Residue replacements in a minibinder against the RNA chaperone ProQ

The starting design was a 68-residue minibinder that lay across a helix and the C-terminal strand of its target, the RNA chaperone ProQ. Nothing here was measured: the structures and the effects on binding were all computed predictions.

Target sequence: MDSRISEILKQDIEKLSGRSKAEIPKSEALRIVREVWPHLFRISEPAPLKIGIHKEMIAADQVPPMLIKIALRYFVEQERYLEALKEGALRIDSHGKYAGRVTLREAVGAEMALYRKQQRKLTGSTCDNREFIGRLRVVQ

Starting binder: MSNKLYEFEFRLGGRYIEVVLQNGKIIKVKVDGEPVDLSEEEREALEEYVKFMMRKNGPYIEVEVVSQ

Here is the predicted structure of the unmutated complex.
């Protein structure tokens, strides 16, 4: 089973072995991790991941922990992933089973992160473009 | 001192949210038109969001003076 991790993938991992975090390209780390767990790291329609999923991935002992950490950080910061973090959305574990839900605080954090990346993210994750509206009321 | 109430409405994750703030704290919340009770953590998250969006959008603010 482990021999089915391609020799090319093992060579790619070996090539990165010994490099510091700053020397490892983020896209390369994600590519490697995605070959081992393709169902977790779908680019077009990502699912929210289990909190602490890196522990499961490290325990599988197929990819060095540093690559897992780099890949996860890079993946979860992407706009398509942040768009999936809606309050109440189901999270998946490394086997694709449901493992918790996105909380309101997490959804707020994702929305603010999306706004920073897009500068025009004034609408929610839907097609509605409603503005942010405020009113002041003074009561004696 | 006069009490000031700030009212905001916006969408977050496809839900329509209305909040009322007094002294920087959310005192009322509606989600899709229905009043809800939030945990302290949820209230703090929405307060953070409102503050963030005010800095970025400069919301339209109307002044309304009411008696009693």
């Amino acid at each position: 089973m482990d021999s089915r991790i391609s020799e090319i993938l093992k060579q790619d991992i070996e090539k990165l072995s010994g490099r510091s975090k700053a020397e490892i390209p983020k896209s390369e780390a994600l590519r490697i991790v995605r070959e081992v767990w393709p169902h977790l790291f779908r680019i077009s329609e990502p699912a929210p991941l289990k909190i602490g999923i890196h522990k499961e991935m490290i325990a599988a002992d197929q990819v060095p922990p540093m690559l897992i950490k780099i890949a996860l950080r890079y993946f979860v910061e992407q706009e398509r992933y942040l768009e999936a973090l809606k309050e109440g959305a189901l999270r998946i574990d490394s086997h694709g089973k449901y493992a918790g839900r996105v909380t309101l605080r997490e959804a707020v954090g994702a929305e603010m992160a999306l706004y920073r990346k897009q500068q025009r993210k004034l609408t929610g994750s839907t097609c509605d473009n409603r503005e942010f509206i405020g009113r002041l009321r003074v009561v004696q | 001192m006069s009490n000031k109430l700030y009212e905001f409405e916006f969408r977050l994750g496809g839900r329509y949210i209305e909040v009322v703030l007094q002294n920087g704290k959310i005192i009322k919340v509606k989600v899709d038109g229905e009043p809800v009770d939030l945990s302290e953590e949820e209230r703090e998250a929405l307060e953070e969001y409102v503050k963030f969006m005010m800095r970025k959008n400069g919301p339209y603010i109307e002044v309304e003076v009411v008696s009693q």

The binder's first and fourth strands flanked the target strand G134 to Q140, pairing with it through backbone hydrogen bonds. The binder's helix rested on the target's, with E41, E44 and E48 gathered around target R105, and Y49 and F52 covering target V108, E111, M112, Y115 and R116. Each variant was made from the best design so far, called the current lead. Every residue numbered above 68 belongs to the target.

1. E42->W and Y49->R changed two helix residues, the first of which had rested on target L104 and the second on V108, E111 and M112. Per the model, the pair probably lowered affinity sharply, and the starting design stayed. No reliable pose emerged. Trading an aromatic ring for a charge on a largely nonpolar patch was a plausible cause, but the bulky tryptophan could also have contributed.

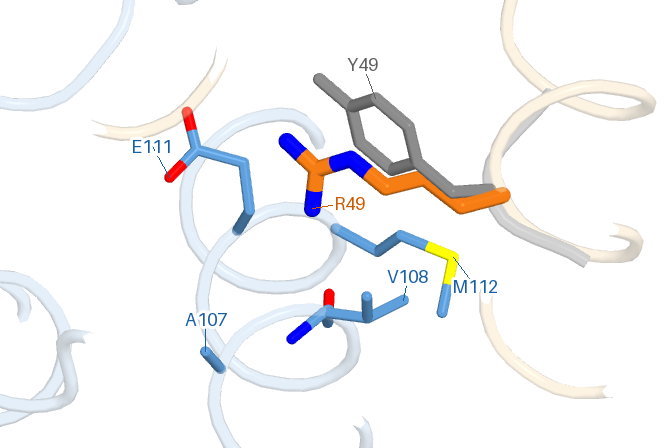
Y49->R laid onto the earlier pose, with the old side chain gray, the new one orange and target A107, V108, E111 and M112 blue. Only one of the repeated predictions is pictured each time, with dashes for its possible hydrogen bonds; a bond that most other predictions lack is treated as absent in the text.

2. E9->S came with N57->G. In the first strand, E9 had packed and paired with target I133 and formed a salt bridge to R135, while loop residue N57 only grazed Y115 and F132. This variant was predicted to bind more tightly and became the current lead. The strand slid by two residues, so that S9 paired with target R135 and L5 with V139 instead of R137. The new register or a more pliable loop may have helped; the two replacements were not separated.

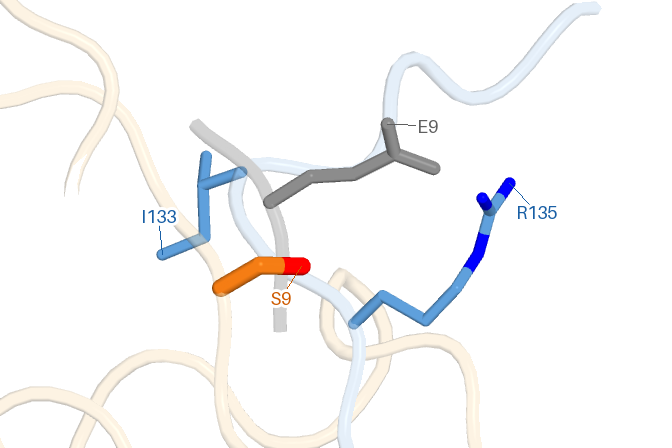
E9->S beside target I133 and R135.

3. L12->F, E44->Y, E48->Q and F52->M were made together. L12 had touched target V108 and E111, E44 had brushed R105, E48 had formed a salt bridge with it, and F52 had covered M112, Y115 and R116. In short, predicted binding was far worse, and the set was dropped. The model could not place the binder with confidence. Both charge and packing had changed, so no single replacement could be blamed.

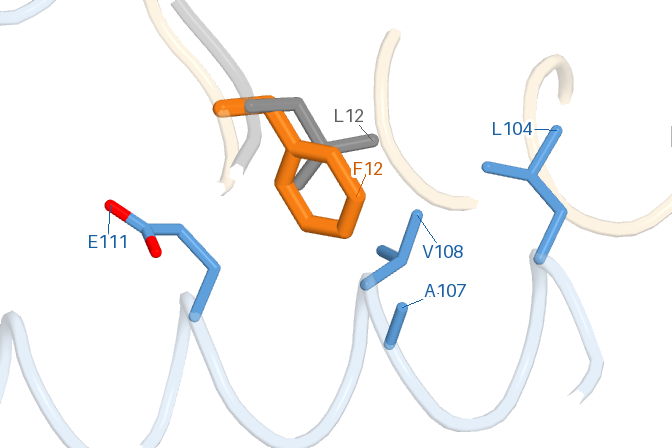
L12->F beside target L104, A107, V108 and E111.

4. K4->V replaced a loop lysine, just ahead of the first strand, that lay against target Q140. By the model's estimate it probably lowered affinity, and lysine stayed. V4 touched L136 instead, and the strand slipped back to its starting register, with L5 opposite target R137 and E7 opposite R135. Valine may have preferred the nonpolar neighbor at the expense of contacts near the target's end, including binder Y6 on V138.

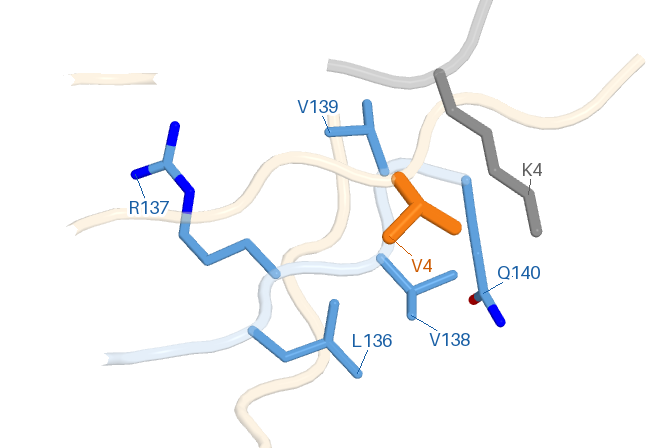
K4->V beside the target strand from L136 to Q140.

5. F52->Y added a hydroxyl to the helix ring that lay on target M112, Y115 and R116. The variant was computed to bind far less tightly than the current lead and was set aside. It had no dependable pose to inspect, but so large an effect suggested a snug site with little room for a polar group at the ring's tip.

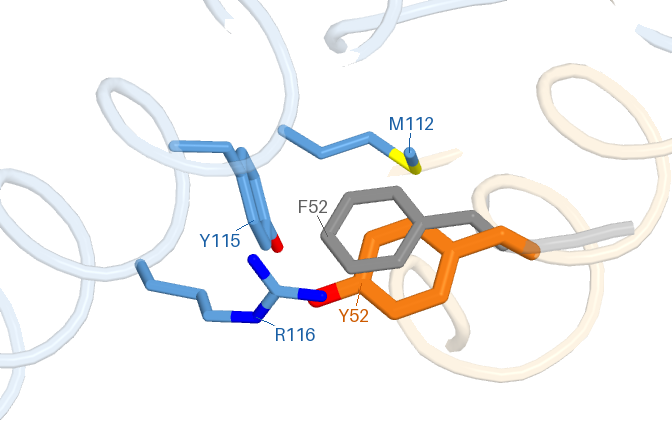
F52->Y laid onto the earlier pose beside target M112, Y115 and R116.

6. M54->R put a charge late in the helix, where methionine had touched target L136. The prediction came to likely no change, so methionine remained. Arginine found no lasting partner, which suggested that this contact mattered little. The first strand also returned to its starting register, so that slip alone could not account for the result with K4->V.

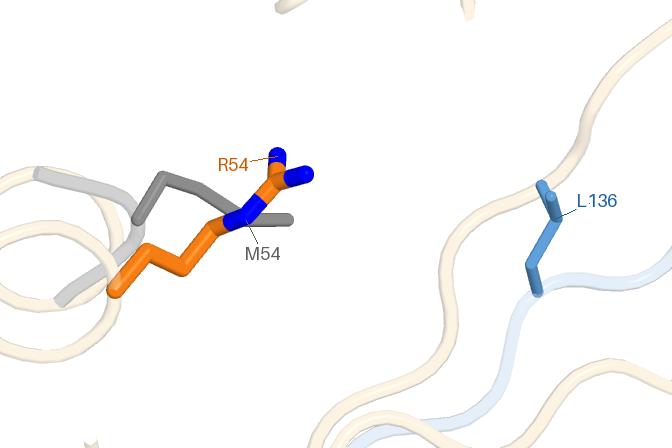
M54->R near target L136.

7. E41->D shortened a helix acid that packed against target R105 and formed a salt bridge with it. According to the model, it probably raised affinity, and it was carried forward. Aspartate kept both interactions, while binder I61 lost its contact with G134. A shorter side chain may cost less to hold still, but the contacts themselves did not explain the gain.

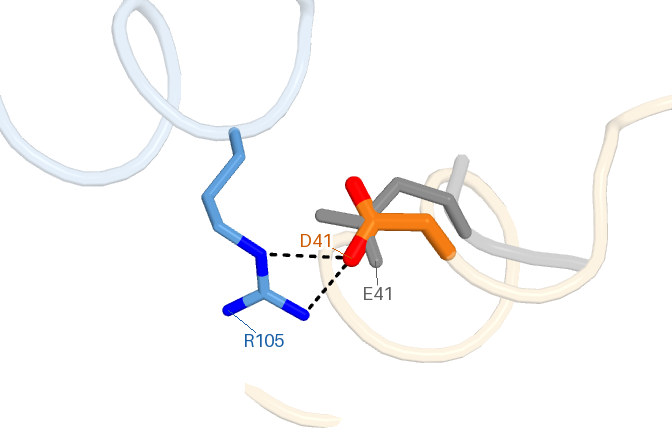
E41->D beside target R105.

8. F52->K exchanged the ring on target M112, Y115 and R116 for a flexible, positively charged chain. This variant was expected to bind much more weakly than the current lead, and phenylalanine stayed. No convincing complex was found. Taken with the tyrosine result, this pointed to a need for a wholly nonpolar side chain, with repulsion from R116 perhaps adding to the cost.

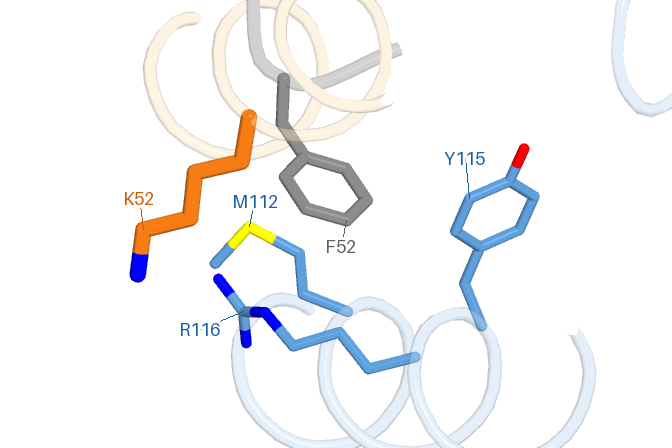
F52->K laid onto the earlier pose beside target M112, Y115 and R116.

9. E48->P replaced a mid-helix glutamate that bridged to target R105 and leaned on M112. The short version was a prediction of far worse binding, and the variant was discarded. Its placement on the target was uncertain. Proline lacks the amide hydrogen that a helix needs, and it probably distorted the segment carrying binder Y49 and F52.

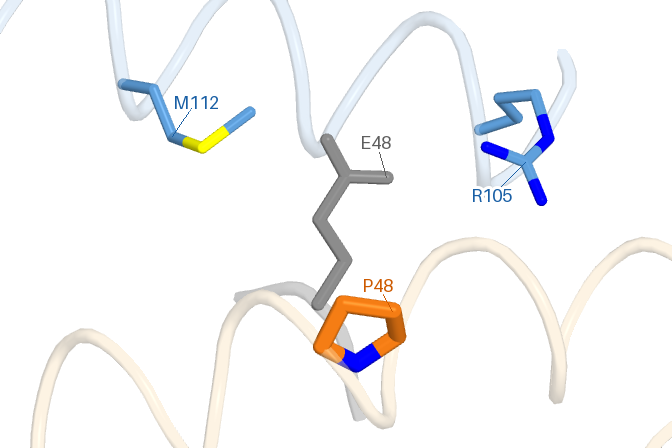
E48->P laid onto the earlier pose beside target R105 and M112.

10. F10->R changed a first-strand residue that only skimmed target I133 and G134. Per the model, it probably cut affinity severely, so F10 was retained. There was no trustworthy pose, and such faint contacts could not explain the loss. The ring may have supported the binder's own core, where a charge would be hard to bury.

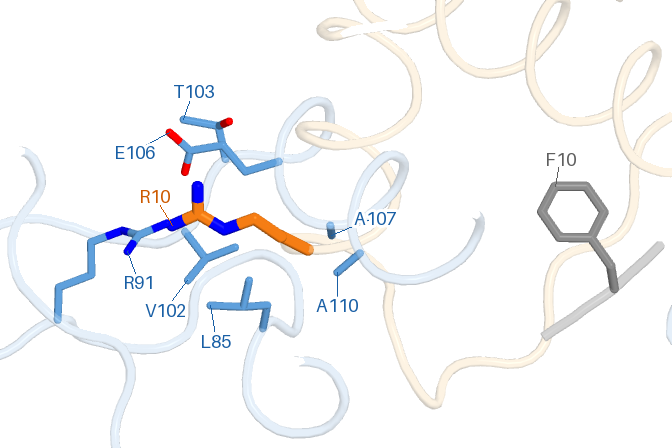
F10->R laid onto the earlier pose, with target residues including L85, R91, E106 and A107.

11. E48->V put a small branched side chain in place of the glutamate that reached target R105 and M112. The variant was predicted to bind about as tightly as the current lead and was not adopted. Valine kept the M112 contact but lost the salt bridge, while binder E44 formed one with R105 and P59 met I133. The charge at 48 thus seemed dispensable, supporting the idea that proline had harmed the backbone.

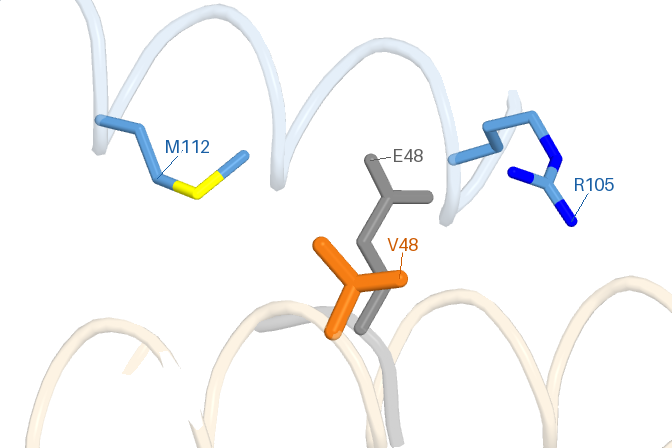
E48->V beside target R105 and M112.

12. G13->S gave a side chain to the loop after the first strand, where glycine had scarcely reached target K86 and E111. In brief, the model pointed to better binding, and this became the current lead. Serine settled against K86 and E87 and hydrogen-bonded to the E87 backbone. A small polar group probably suited this spot because it could close the gap to the target loop without crowding it.

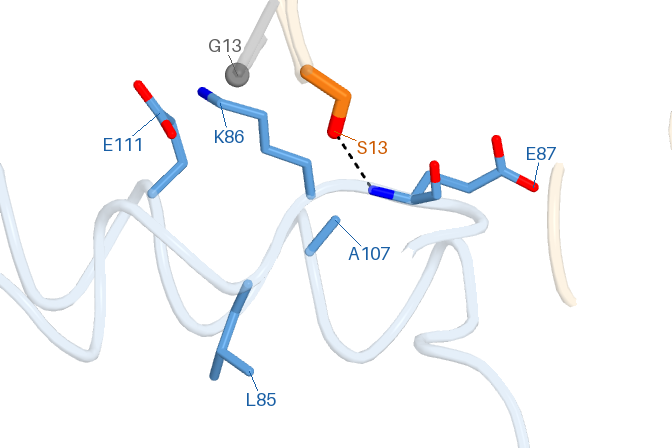
G13->S beside target L85, K86, E87, A107 and E111.

13. E44->Q neutralized a helix glutamate that now formed a salt bridge with target R105. By the calculation, it probably did not alter affinity, and glutamate stayed. Glutamine made only glancing contact with R105. Binder D41 and E48 were presumably enough to satisfy that arginine.

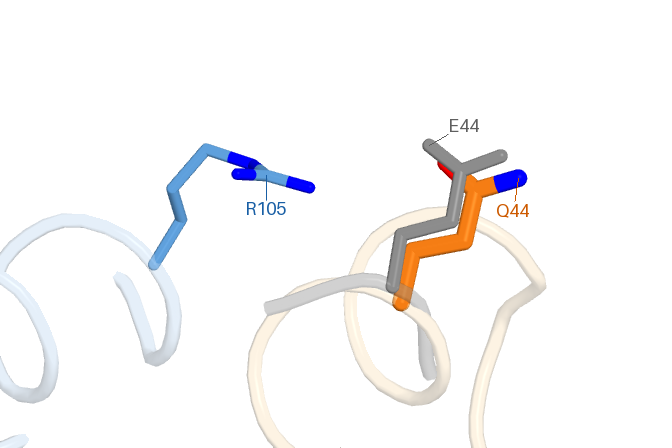
E44->Q beside target R105.

14. K51->R swapped one basic residue for another at a helix position with no persistent target contact. The variant was modelled as binding about as well as the current lead, which was kept. Arginine did not engage the target either, consistent with a position outside the interface. Binder E7 lost its packing against R137 at no evident cost.

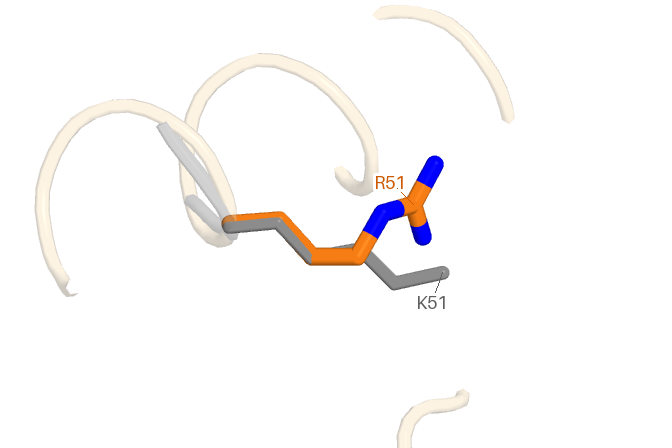
K51->R, with no target residue near enough to be drawn.

15. M54->L, G58->L, P59->L and E62->T altered the stretch from the helix end into the fourth strand. M54 had touched target L136, G58 had no regular partner, and P59 had grazed F132. E62 had packed against F132 and R135 and paired with G134 and L136. The upshot was better predicted binding, and all four were carried forward. L54 hardly reached L136, but L58 lay on Y115 and I133 and bonded to the I133 backbone, and L59 covered G134 to L136. The fourth strand shifted by two residues, with Y60 now pairing with G134 and L136, and T62 with L136 and V138. Added nonpolar contact and longer pairing probably outweighed the packing lost at binder F8 and D41, though no one replacement could be credited.

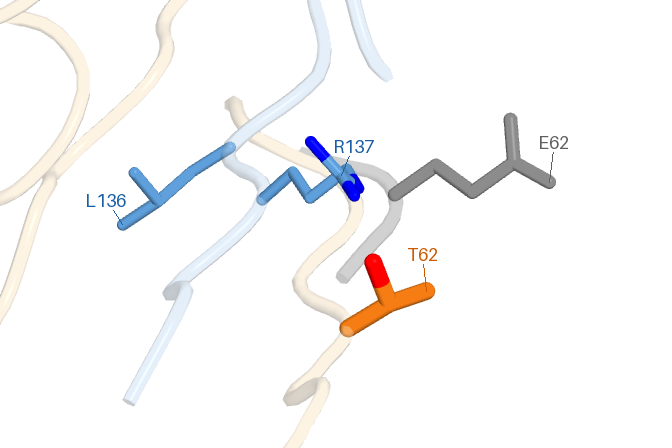
E62->T beside target L136 and R137, with the old binder laid onto the new pose.

16. S9->E, L58->G, L59->K and Y60->K came together. S9 had paired with target R135, the leucines had covered Y115 and I133 to L136, and Y60 had rested on F132 while pairing with G134 and L136. Per the model, the set probably lowered affinity, and it was not kept. E9 gained a salt bridge to R135, but G58 and K59 lost their hold on the target and K60 retained only the backbone bond to G134. The fourth strand slid back. Losing nonpolar cover seemed the likeliest cause, although the individual effects were unresolved.

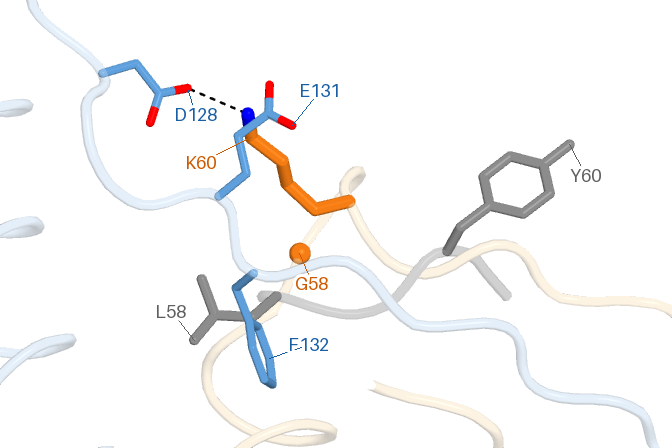
Y60->K and L58->G near target D128, E131 and F132, with the old binder laid onto the new pose.

17. E7->D shortened a first-strand glutamate that held target R137 by a backbone bond and a salt bridge and lay against both R137 and V139. The variant was predicted to bind less tightly than the current lead, so glutamate remained. Aspartate kept the salt bridge, but its backbone paired with R135 as the strand reverted to its starting register. The longer side chain may have been needed to reach the arginine's charge while also covering V139.

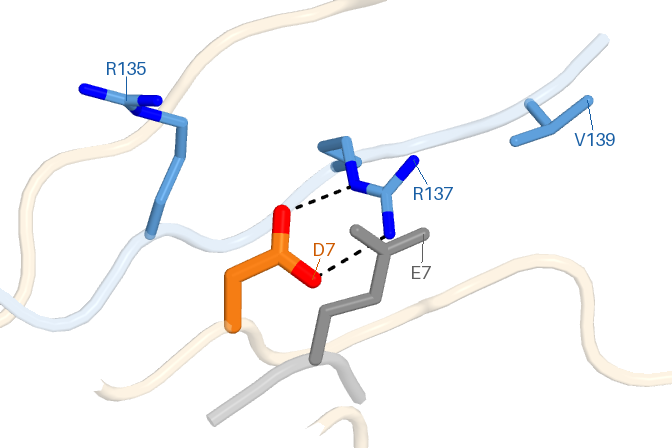
E7->D beside target R135, R137 and V139.

18. M53->L replaced a helix methionine that rested on target I133. The computed answer was likely no change, and methionine stayed. Leucine made the same contact, and binder D41 regained its packing against R105. Either nonpolar side chain apparently served here.

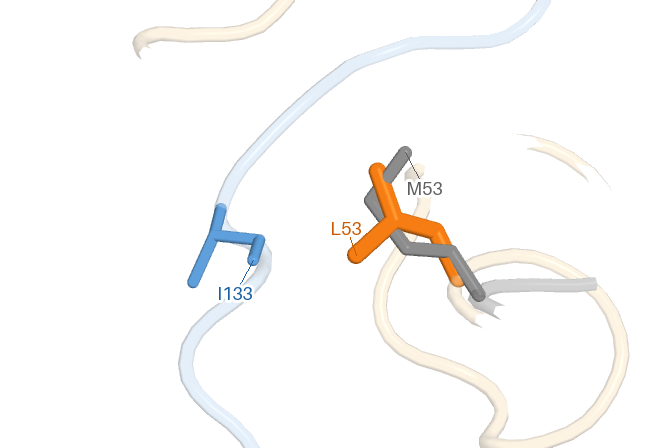
M53->L beside target I133.

The best design overall was variant 15, which was predicted to bind far better than the start and had a confidently modelled interface. It carried E9->S, G13->S, E41->D, M54->L, N57->G, G58->L, P59->L and E62->T.

Final binder: MSNKLYEFSFRLSGRYIEVVLQNGKIIKVKVDGEPVDLSEDEREALEEYVKFMLRKGLLYITVEVVSQ

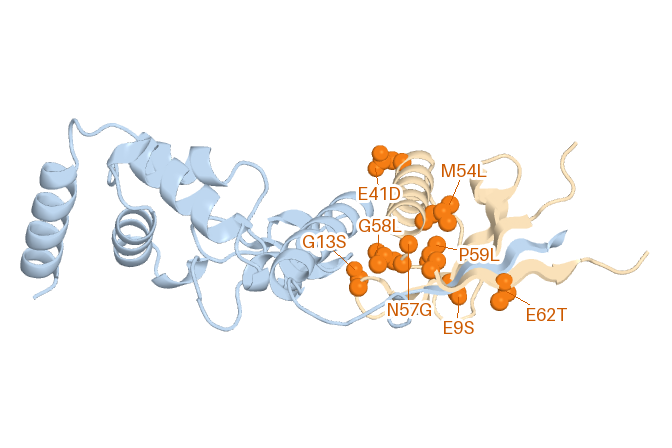
The final complex, with the target pale blue, the binder pale orange and the side chains that differ from the start shown as orange spheres.

The predictions favored a binder that paired with both edges of ProQ's terminal strand, through L5, E7 and S9 on one side and Y60, T62 and E64 on the other. They preferred glutamate to aspartate at binder position 7, lysine to valine at 4, and serine to glycine at 13, against the target's K86 and E87 loop. Large hydrophobic side chains at 58 to 60 were favored as a group, covering target Y115 and F132 to L136.

On the binder's helix, the clearest preference was for phenylalanine at 52, against target M112 and Y115. Aromatic Y49 probably mattered too, though it was never changed alone. Target R105 was best met by aspartate at 41, and the acid at either 44 or 48 could be spared. Positions 51, 53 and 54 tolerated the single replacements tried. The predictions argued most strongly against a hydroxyl or positive charge at 52, proline in the middle of the helix, and arginine in place of F10, even though that ring had made little contact with the target.